Target: heavy-metal-associated domain-containing protein, MKKKFKLEDLDCANCAAKMEDAIKKIPGVNDASVSFMTQKMSIDAEDAKFDEIMKEVVAVCAKVEPDCKILF

Starting antibody Fv (H: heavy, L: light, each numbered sequentially; unprefixed residues are the target's): VH: QVQLQQPGAELVKPGASVKLSCKASGYTFTNYWMNWVKQRPGQGLEWIGNIFTYFGLTHYNEKFKNKATLTVDTSSSTAYMQLSSLTSDDSAVYYCANRLHKRIYWGQGTLVTVSA VL: DIVMTQAAPSVPVTPGESVSISCRSSKSLLSHNGKSRLYWFLQRPGQSPQLLIYRASNRDSGVPDRFSGSGSGTAFTLRISRVEAEDVGVYYCLQNLGLLYTFGAGTKLELK

This is the structural model for those sequences.
Amino acid sequence: MKKKFKLEDLDCANCAAKMEDAIKKIPGVNDASVSFMTQKMSIDAEDAKFDEIMKEVVAVCAKVEPDCKILF
Amino acid sequence: QVQLQQPGAELVKPGASVKLSCKASGYTFTNYWMNWVKQRPGQGLEWIGNIFTYFGLTHYNEKFKNKATLTVDTSSSTAYMQLSSLTSDDSAVYYCANRLHKRIYWGQGTLVTVSA
Amino acid sequence: DIVMTQAAPSVPVTPGESVSISCRSSKSLLSHNGKSRLYWFLQRPGQSPQLLIYRASNRDSGVPDRFSGSGSGTAFTLRISRVEAEDVGVYYCLQNLGLLYTFGAGTKLELK
Repeated sequence: MKKKFKLEDLDCANCAAKMEDAIKKIPGVNDASVSFMTQKMSIDAEDAKFDEIMKEVVAVCAKVEPDCKILF
Repeated sequence: QVQLQQPGAELVKPGASVKLSCKASGYTFTNYWMNWVKQRPGQGLEWIGNIFTYFGLTHYNEKFKNKATLTVDTSSSTAYMQLSSLTSDDSAVYYCANRLHKRIYWGQGTLVTVSA
Repeated sequence: DIVMTQAAPSVPVTPGESVSISCRSSKSLLSHNGKSRLYWFLQRPGQSPQLLIYRASNRDSGVPDRFSGSGSGTAFTLRISRVEAEDVGVYYCLQNLGLLYTFGAGTKLELK
């Protein structure tokens, strides 16, 4: 399953790269992208576990950039 | 016009539990973390924990993990904190606070008084 | 655990003068964007805390320019120039590096 999300307050390209790298390490994530320029992310992950994976995505992104919000 | 509405006071007995509410308005409730903070009379601020309102994902200060339970009701845009096994040390003002658009908004606080 | 230390529990000041309030962290608060995750709040008597400074040096909207934050890493300062009576209260620093937050013990600003 592939879904896109708008982001709020993603303040630097390095932050985006760190978030993307952290998301790619989550078990069940097939691919991910985080764009500073467009303020969006894309997550491709296992359908059956997608909601649980998104919980971990929220947690890892908050560790990298607490001010950045994922808009569901 | 972001607002966090909390009841002014709660009087409770030792050993009981209390569930404190924080009703949010003026923003999209489900996209943000809600924080809870304790302040005993004449004392400083202590962070209790937070909750991501879309998933109910929680993080606790270790000091409070066996005292406080954070939940949300997204249909009413309300965050809750339950305090269990109340003692006089739990008598305090409890704030909810959120961070959005790089700003922090605070509720007015609920004064919890634990008294026999 | 990150420990936040405000060494001065109170600071007396004469109106019109300047004051500095210090905060130290046990661990660097630098994040990936090169900014320190350090916040300053004022709690006036009988009120909820009010955000003054975010990310060590950025004033929140509506905060007078006589308030300024400085410092990086582990040592931070809030400066208040031309102190006014309305500045009385307790000043707290907060760290939010990652998911766990901690406040300093607070520094009370008192008029002489």

All structures and binding effects here are computed predictions, not experimental measurements.

## Mutant 1

H:Y54W + H:L57Y + L:R37L is predicted to be very harmful. In the starting design, our first template, H:Y54 and H:L57 of CDR-H2 rest against F72 and A59, while L:R37 of CDR-L1 forms salt bridges with E65 and D67. The edits add bulk and remove a charge, but the mutant cannot be placed reliably, leaving the cause open.

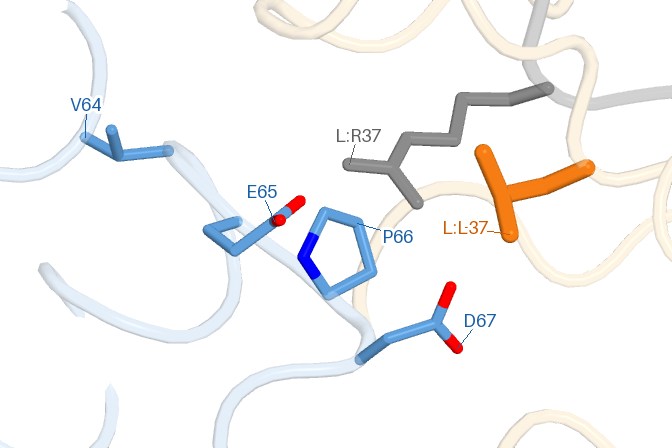
L:R37L near E65, P66 and D67, with the old side chain gray, the new one orange and target residues blue. Throughout, dashed lines are the polar contacts of just the one model drawn; the text follows the consensus of the predictions, so the two can differ.

## Mutant 2

With H:N31V + H:L57Y + L:Y39R, predicted binding is sharply reduced. H:N31 in CDR-H1 touches L71 and hydrogen bonds to the F72 backbone, which a valine side chain cannot do. L:Y39 hydrogen bonds to D67. Arginine might seem a natural partner there, but no dependable complex emerges to check that.

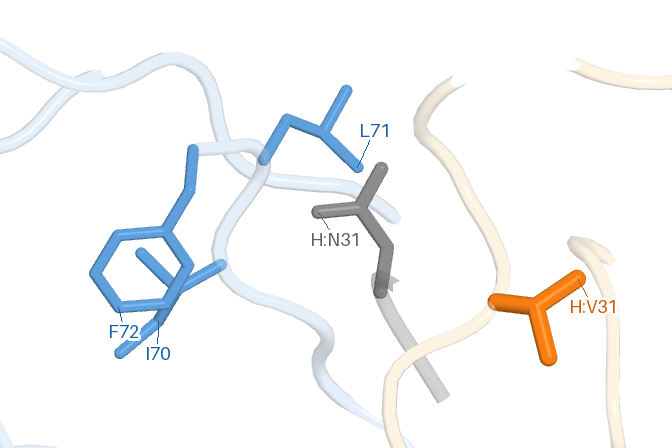
H:N31V beside I70, L71 and F72.

## Mutant 3

H:F55W + L:Y39T + L:R55K is predicted to be harmful. Tryptophan keeps the contacts of H:F55 with M54, K55, V58 and F72. The short threonine no longer reaches D67, and lysine in CDR-L2 retains the arginine's salt bridges to D11 and D67 but drops E65. The light-chain losses may be responsible, though neither is isolated.

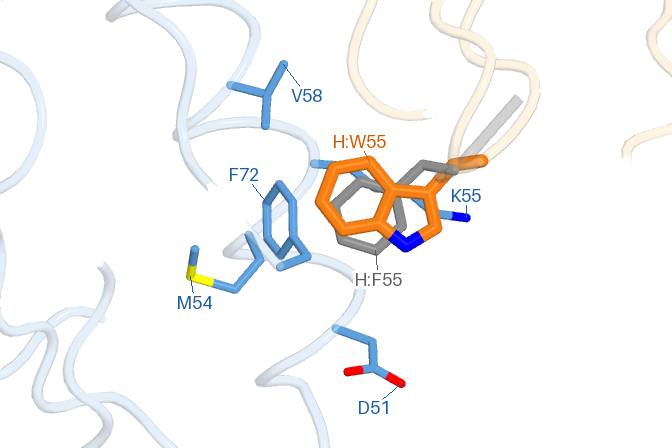
H:F55W among D51, M54, K55, V58 and F72.

## Mutant 4

Predicted binding is improved by L:H32A + L:R37Q, and this becomes the template. In CDR-L1, alanine sits against C15, where histidine touched K18 and V64 and made a backbone hydrogen bond to N14. Glutamine stays on P66 but gives up both salt bridges. L:N33 shifts from C12 to hydrogen bond with E65, and L:Y39 loses its bond to D67. Smaller side chains may let the loop settle more comfortably.

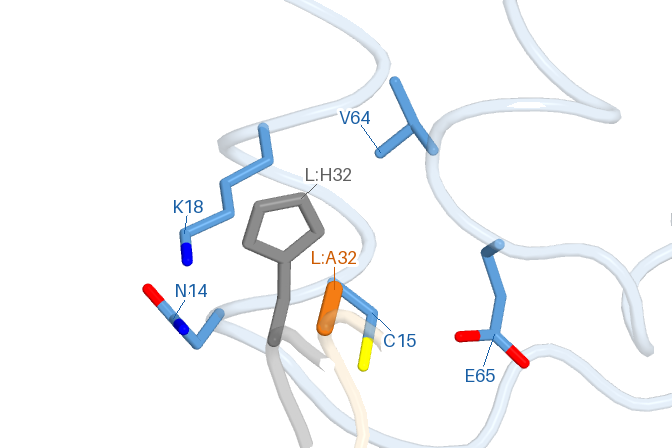
L:H32A near N14, C15, K18 and E65.

## Mutant 5

H:Y54I + L:L99P greatly reduces predicted binding. Isoleucine still meets F72, though without an aromatic ring. In CDR-L3, L:L99 lies against A62 and K63 on the target helix, whereas proline only grazes K63. Lost packing or a constrained loop backbone could contribute.

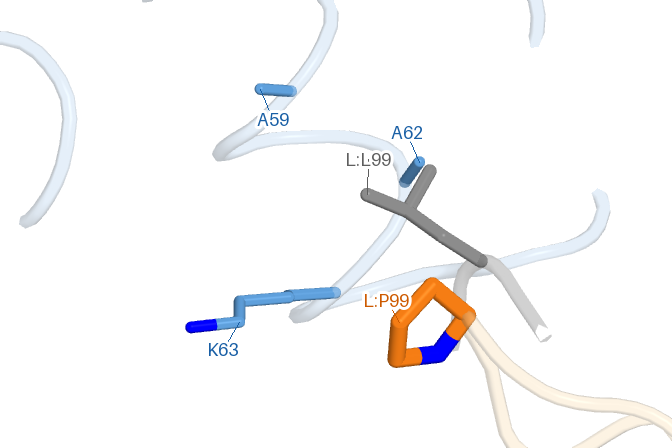
L:L99P opposite A59, A62 and K63.

## Mutant 6

H:F55I + H:K102R is predicted to be strongly harmful. H:F55 covers the largely hydrophobic patch around M54, V58 and F72, which isoleucine may fill less well. H:K102 in CDR-H3 pairs with D11 and touches D9 and D67, and arginine preserves its charge. The modelled placement is too uncertain to blame either edit.

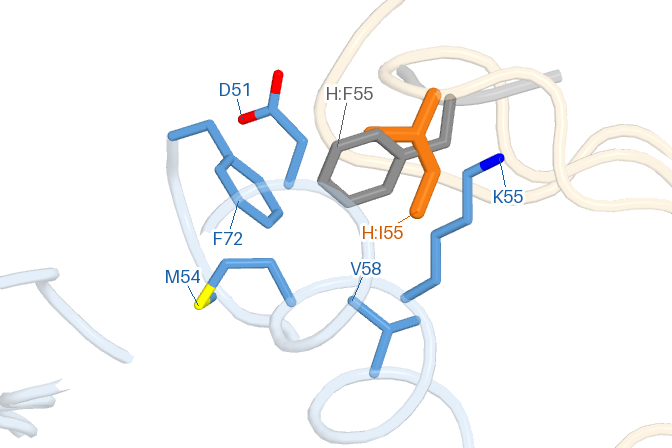
H:F55I by M54, K55, V58 and F72.

## Mutant 7

For H:N31Q + H:Y32P + H:Y54D, predicted binding is heavily reduced. All three positions grip the target's strands and tail: H:N31 at L71 and F72, H:Y32 against K69 with a hydrogen bond to E8, and H:Y54 at F72. Proline removes a hydroxyl, and aspartate brings charge to a nonpolar contact. These are only plausible costs, since no trustworthy arrangement is found.

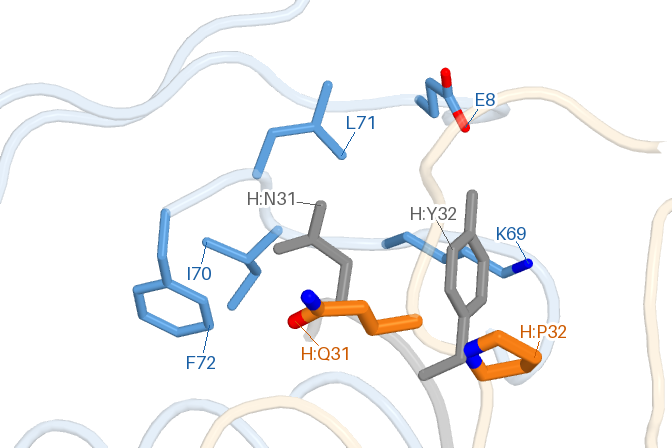
H:N31Q + H:Y32P near E8, K69, L71 and F72.

## Mutant 8

H:Y54I + L:A32V + L:L97F is predicted to be harmful. Isoleucine again touches F72, and valine extends the alanine's C15 contact to N14 and K18. Position L:97, already peripheral to A62, K63 and P66, now only brushes K63. The contacts do not clearly explain the decline.

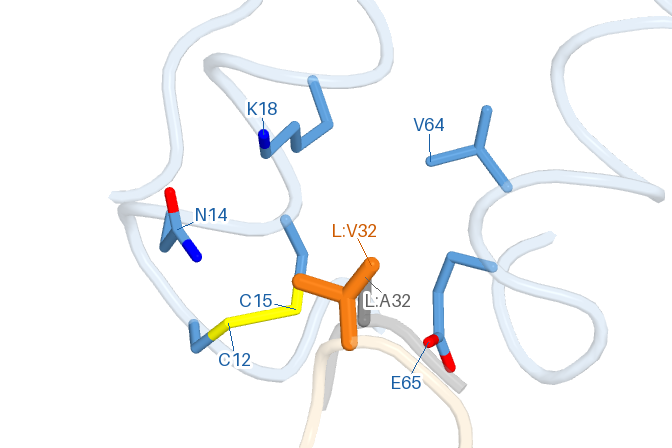
L:A32V next to N14, C15 and K18.

## Mutant 9

Predicted binding is much reduced with H:Y54I + L:L97I + L:G98L. The F72 contact survives. Both original CDR-L3 residues skim A62, K63 and P66; afterwards, L:I97 skims only K63 and L:L98 has no lasting contact. The loop may need glycine's flexibility, but H:Y54I is also a suspect.

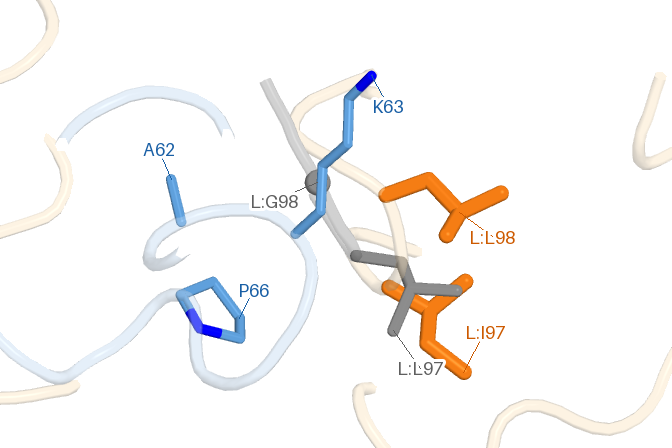
L:L97I + L:G98L facing A62, K63 and P66.

## Mutant 10

H:R99L + H:K102Y + L:N96Y is predicted to be helpful, and all three edits enter the template. In CDR-H3, leucine keeps the P66 contact, shedding both a salt bridge to D67 and a likely repulsion from K69. H:Y102 lies along D9, D11 and D67, replacing the D11 salt bridge with a hydrogen bond.

In CDR-L3, where asparagine scarcely reached P66, L:Y96 presses on P66 and D67 and hydrogen bonds to D67. H:H101 also gains a bond to D9, while L:N33 releases E65. Tyrosine probably suits this acidic loop by combining a broad ring with a hydrogen bond donor, although the credit cannot be divided among the edits.

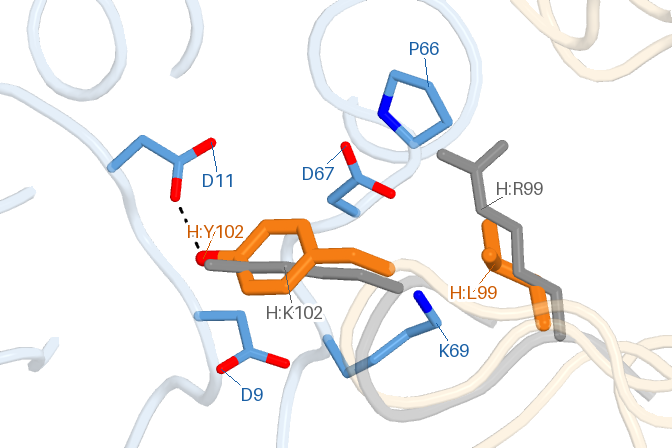
H:K102Y + H:R99L around D9, D11, P66, D67 and K69.

## Mutant 11

H:Y102S + L:G98Y leaves predicted binding severely reduced. Serine keeps a hydroxyl but loses the D11 bond and hardly reaches D9 or D67, suggesting that the ring's reach matters. L:G98 has a backbone hydrogen bond to K63 in the template, whereas tyrosine makes no stable contact. L:Y96 also lets go of D67.

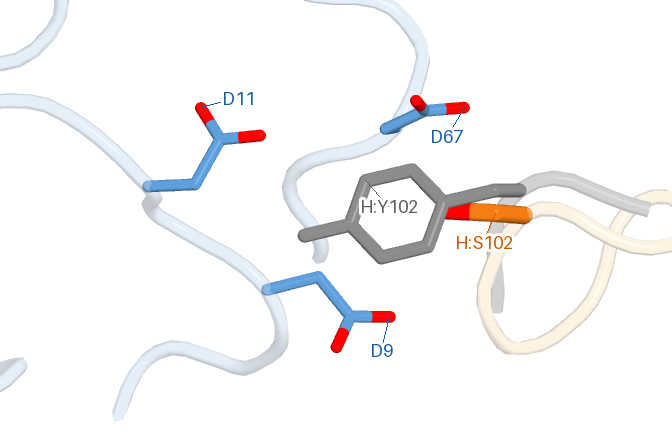
H:Y102S near D9, D11 and D67.

## Mutant 12

The pair H:Y54W + H:L99M is predicted to be very harmful. Tryptophan still contacts F72, but methionine only grazes P66, D67 and K69, where leucine sat firmly on P66. The bonds from L:Y96 to D67 and L:G98 to K63 disappear too, so either edit may be disturbing the wider fit.

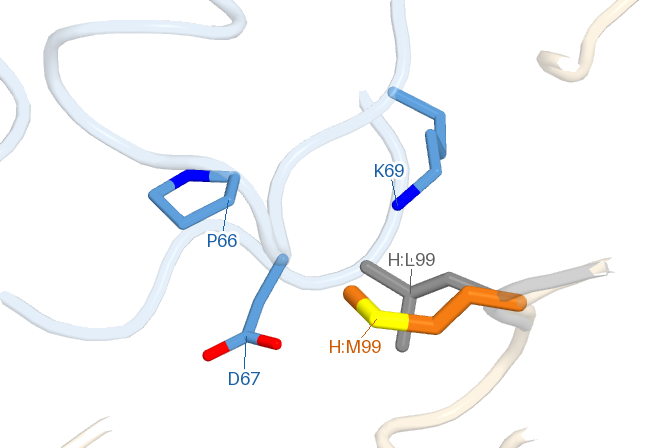
H:L99M beside P66, D67 and K69.

## Mutant 13

With H:W33F + L:L30V + L:N33S, predicted binding is essentially unchanged, and the template stays. Phenylalanine in CDR-H1 keeps V58 but loses A62. Neither residue at L:30 engages the target. Serine trades the D11 hydrogen bond of L:N33 for a backbone bond to E65, and L:S31 and L:A32 gain bonds to E65 and N14. Gains and losses may cancel.

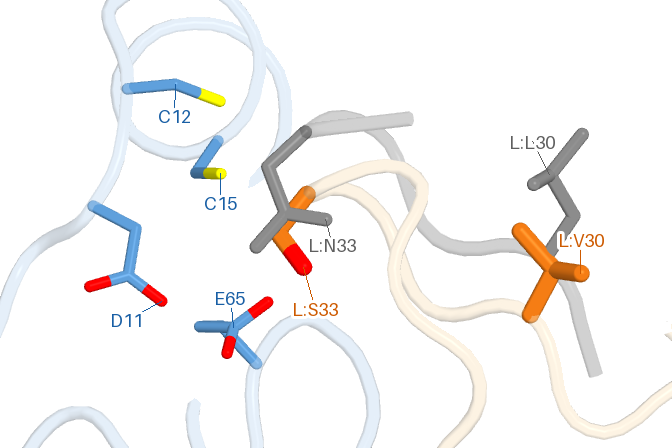
L:N33S + L:L30V near D11, C12, C15 and E65.

## Mutant 14

L:N33S + L:K35Y + L:Y39N improves predicted binding and is carried forward as the template. Serine gives up the D11 bond and only brushes the target, L:35 makes no steady contact before or after, and L:39 loses its faint touch on D67. Elsewhere, L:Q37 regains P66 and L:L99 packs against A62, while L:G98 loses its K63 bond. The direct contacts do not explain the gain, which may come from loop positioning.

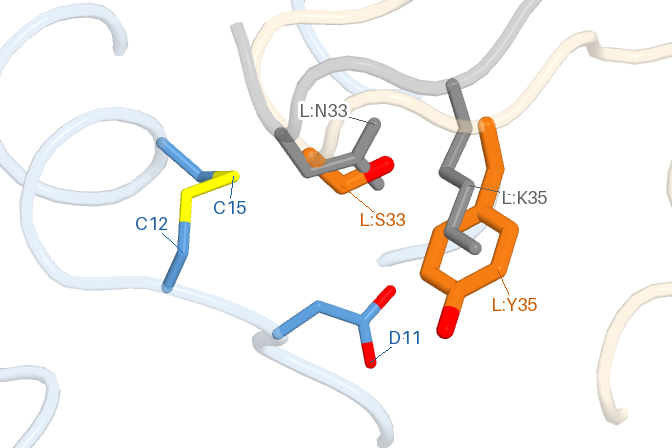
L:N33S + L:K35Y near D11, C12 and C15.

## Mutant 15

H:L57D + L:G98D is predicted to be highly harmful. H:L57 now rests on K55, and aspartate adds a salt bridge there. L:D98 contacts K63 more closely than glycine did. However, H:H101 loses its packing on E8 and its bond to D9, and H:Y102 leaves D67. Pairing with the helix lysines may pull CDR-H3 out of position.

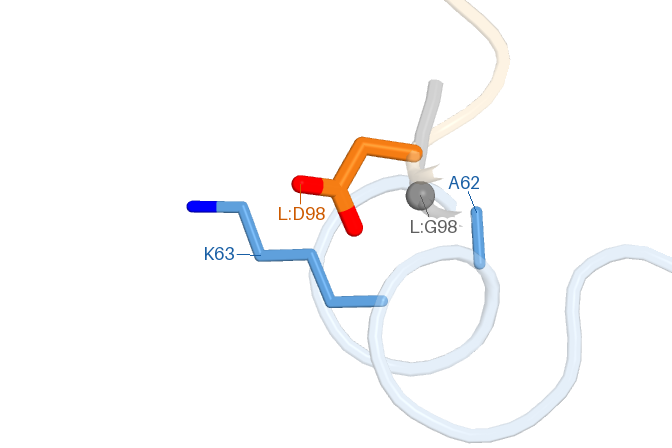
L:G98D by A62 and K63.

## What the predictions favor

The best design is mutant 14, with predicted binding greatly improved over the start. It carries H:R99L + H:K102Y + L:H32A + L:N33S + L:K35Y + L:R37Q + L:Y39N + L:N96Y.

Final sequences: VH: QVQLQQPGAELVKPGASVKLSCKASGYTFTNYWMNWVKQRPGQGLEWIGNIFTYFGLTHYNEKFKNKATLTVDTSSSTAYMQLSSLTSDDSAVYYCANLLHYRIYWGQGTLVTVSA VL: DIVMTQAAPSVPVTPGESVSISCRSSKSLLSASGYSQLNWFLQRPGQSPQLLIYRASNRDSGVPDRFSGSGSGTAFTLRISRVEAEDVGVYYCLQYLGLLYTFGAGTKLELK

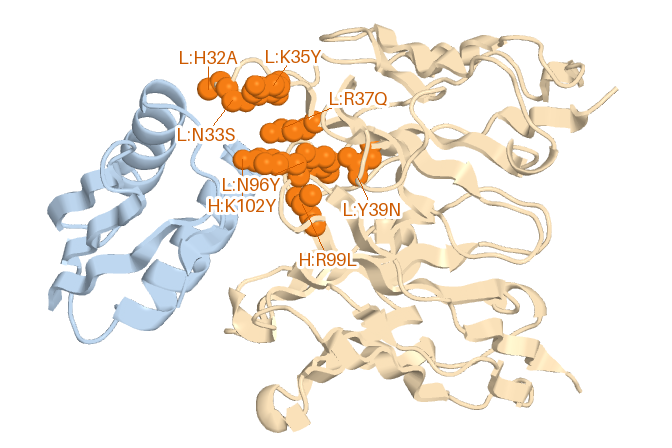
The final complex, with the target pale blue, the binder pale orange and changed side chains as orange spheres.

The predictions favor aromatic cover for M54, V58, A62 and F72, supplied by H:W33, H:F52, H:Y54 and H:F55, with L:L99 also on A62. Along the strands and tail, they favor keeping the hydrogen bonding side chains of H:N31 and H:Y32.

Around D9, D11, P66 and D67, the preferred side chains are mostly neutral: tyrosine at H:102 and L:96, glutamine at L:37, histidine at H:101 and leucine at H:99. L:R55 remains to supply salt bridges to D11 and D67. Small residues at L:32 and L:33 appear to suit the surface near C15.

Avoid replacing H:Y54, H:F55, H:L57 or L:G98, putting proline at H:32 or L:99, or shrinking H:Y102. Every mutant doing so has reduced predicted binding, although each carries other edits too, so these cautions are inferences.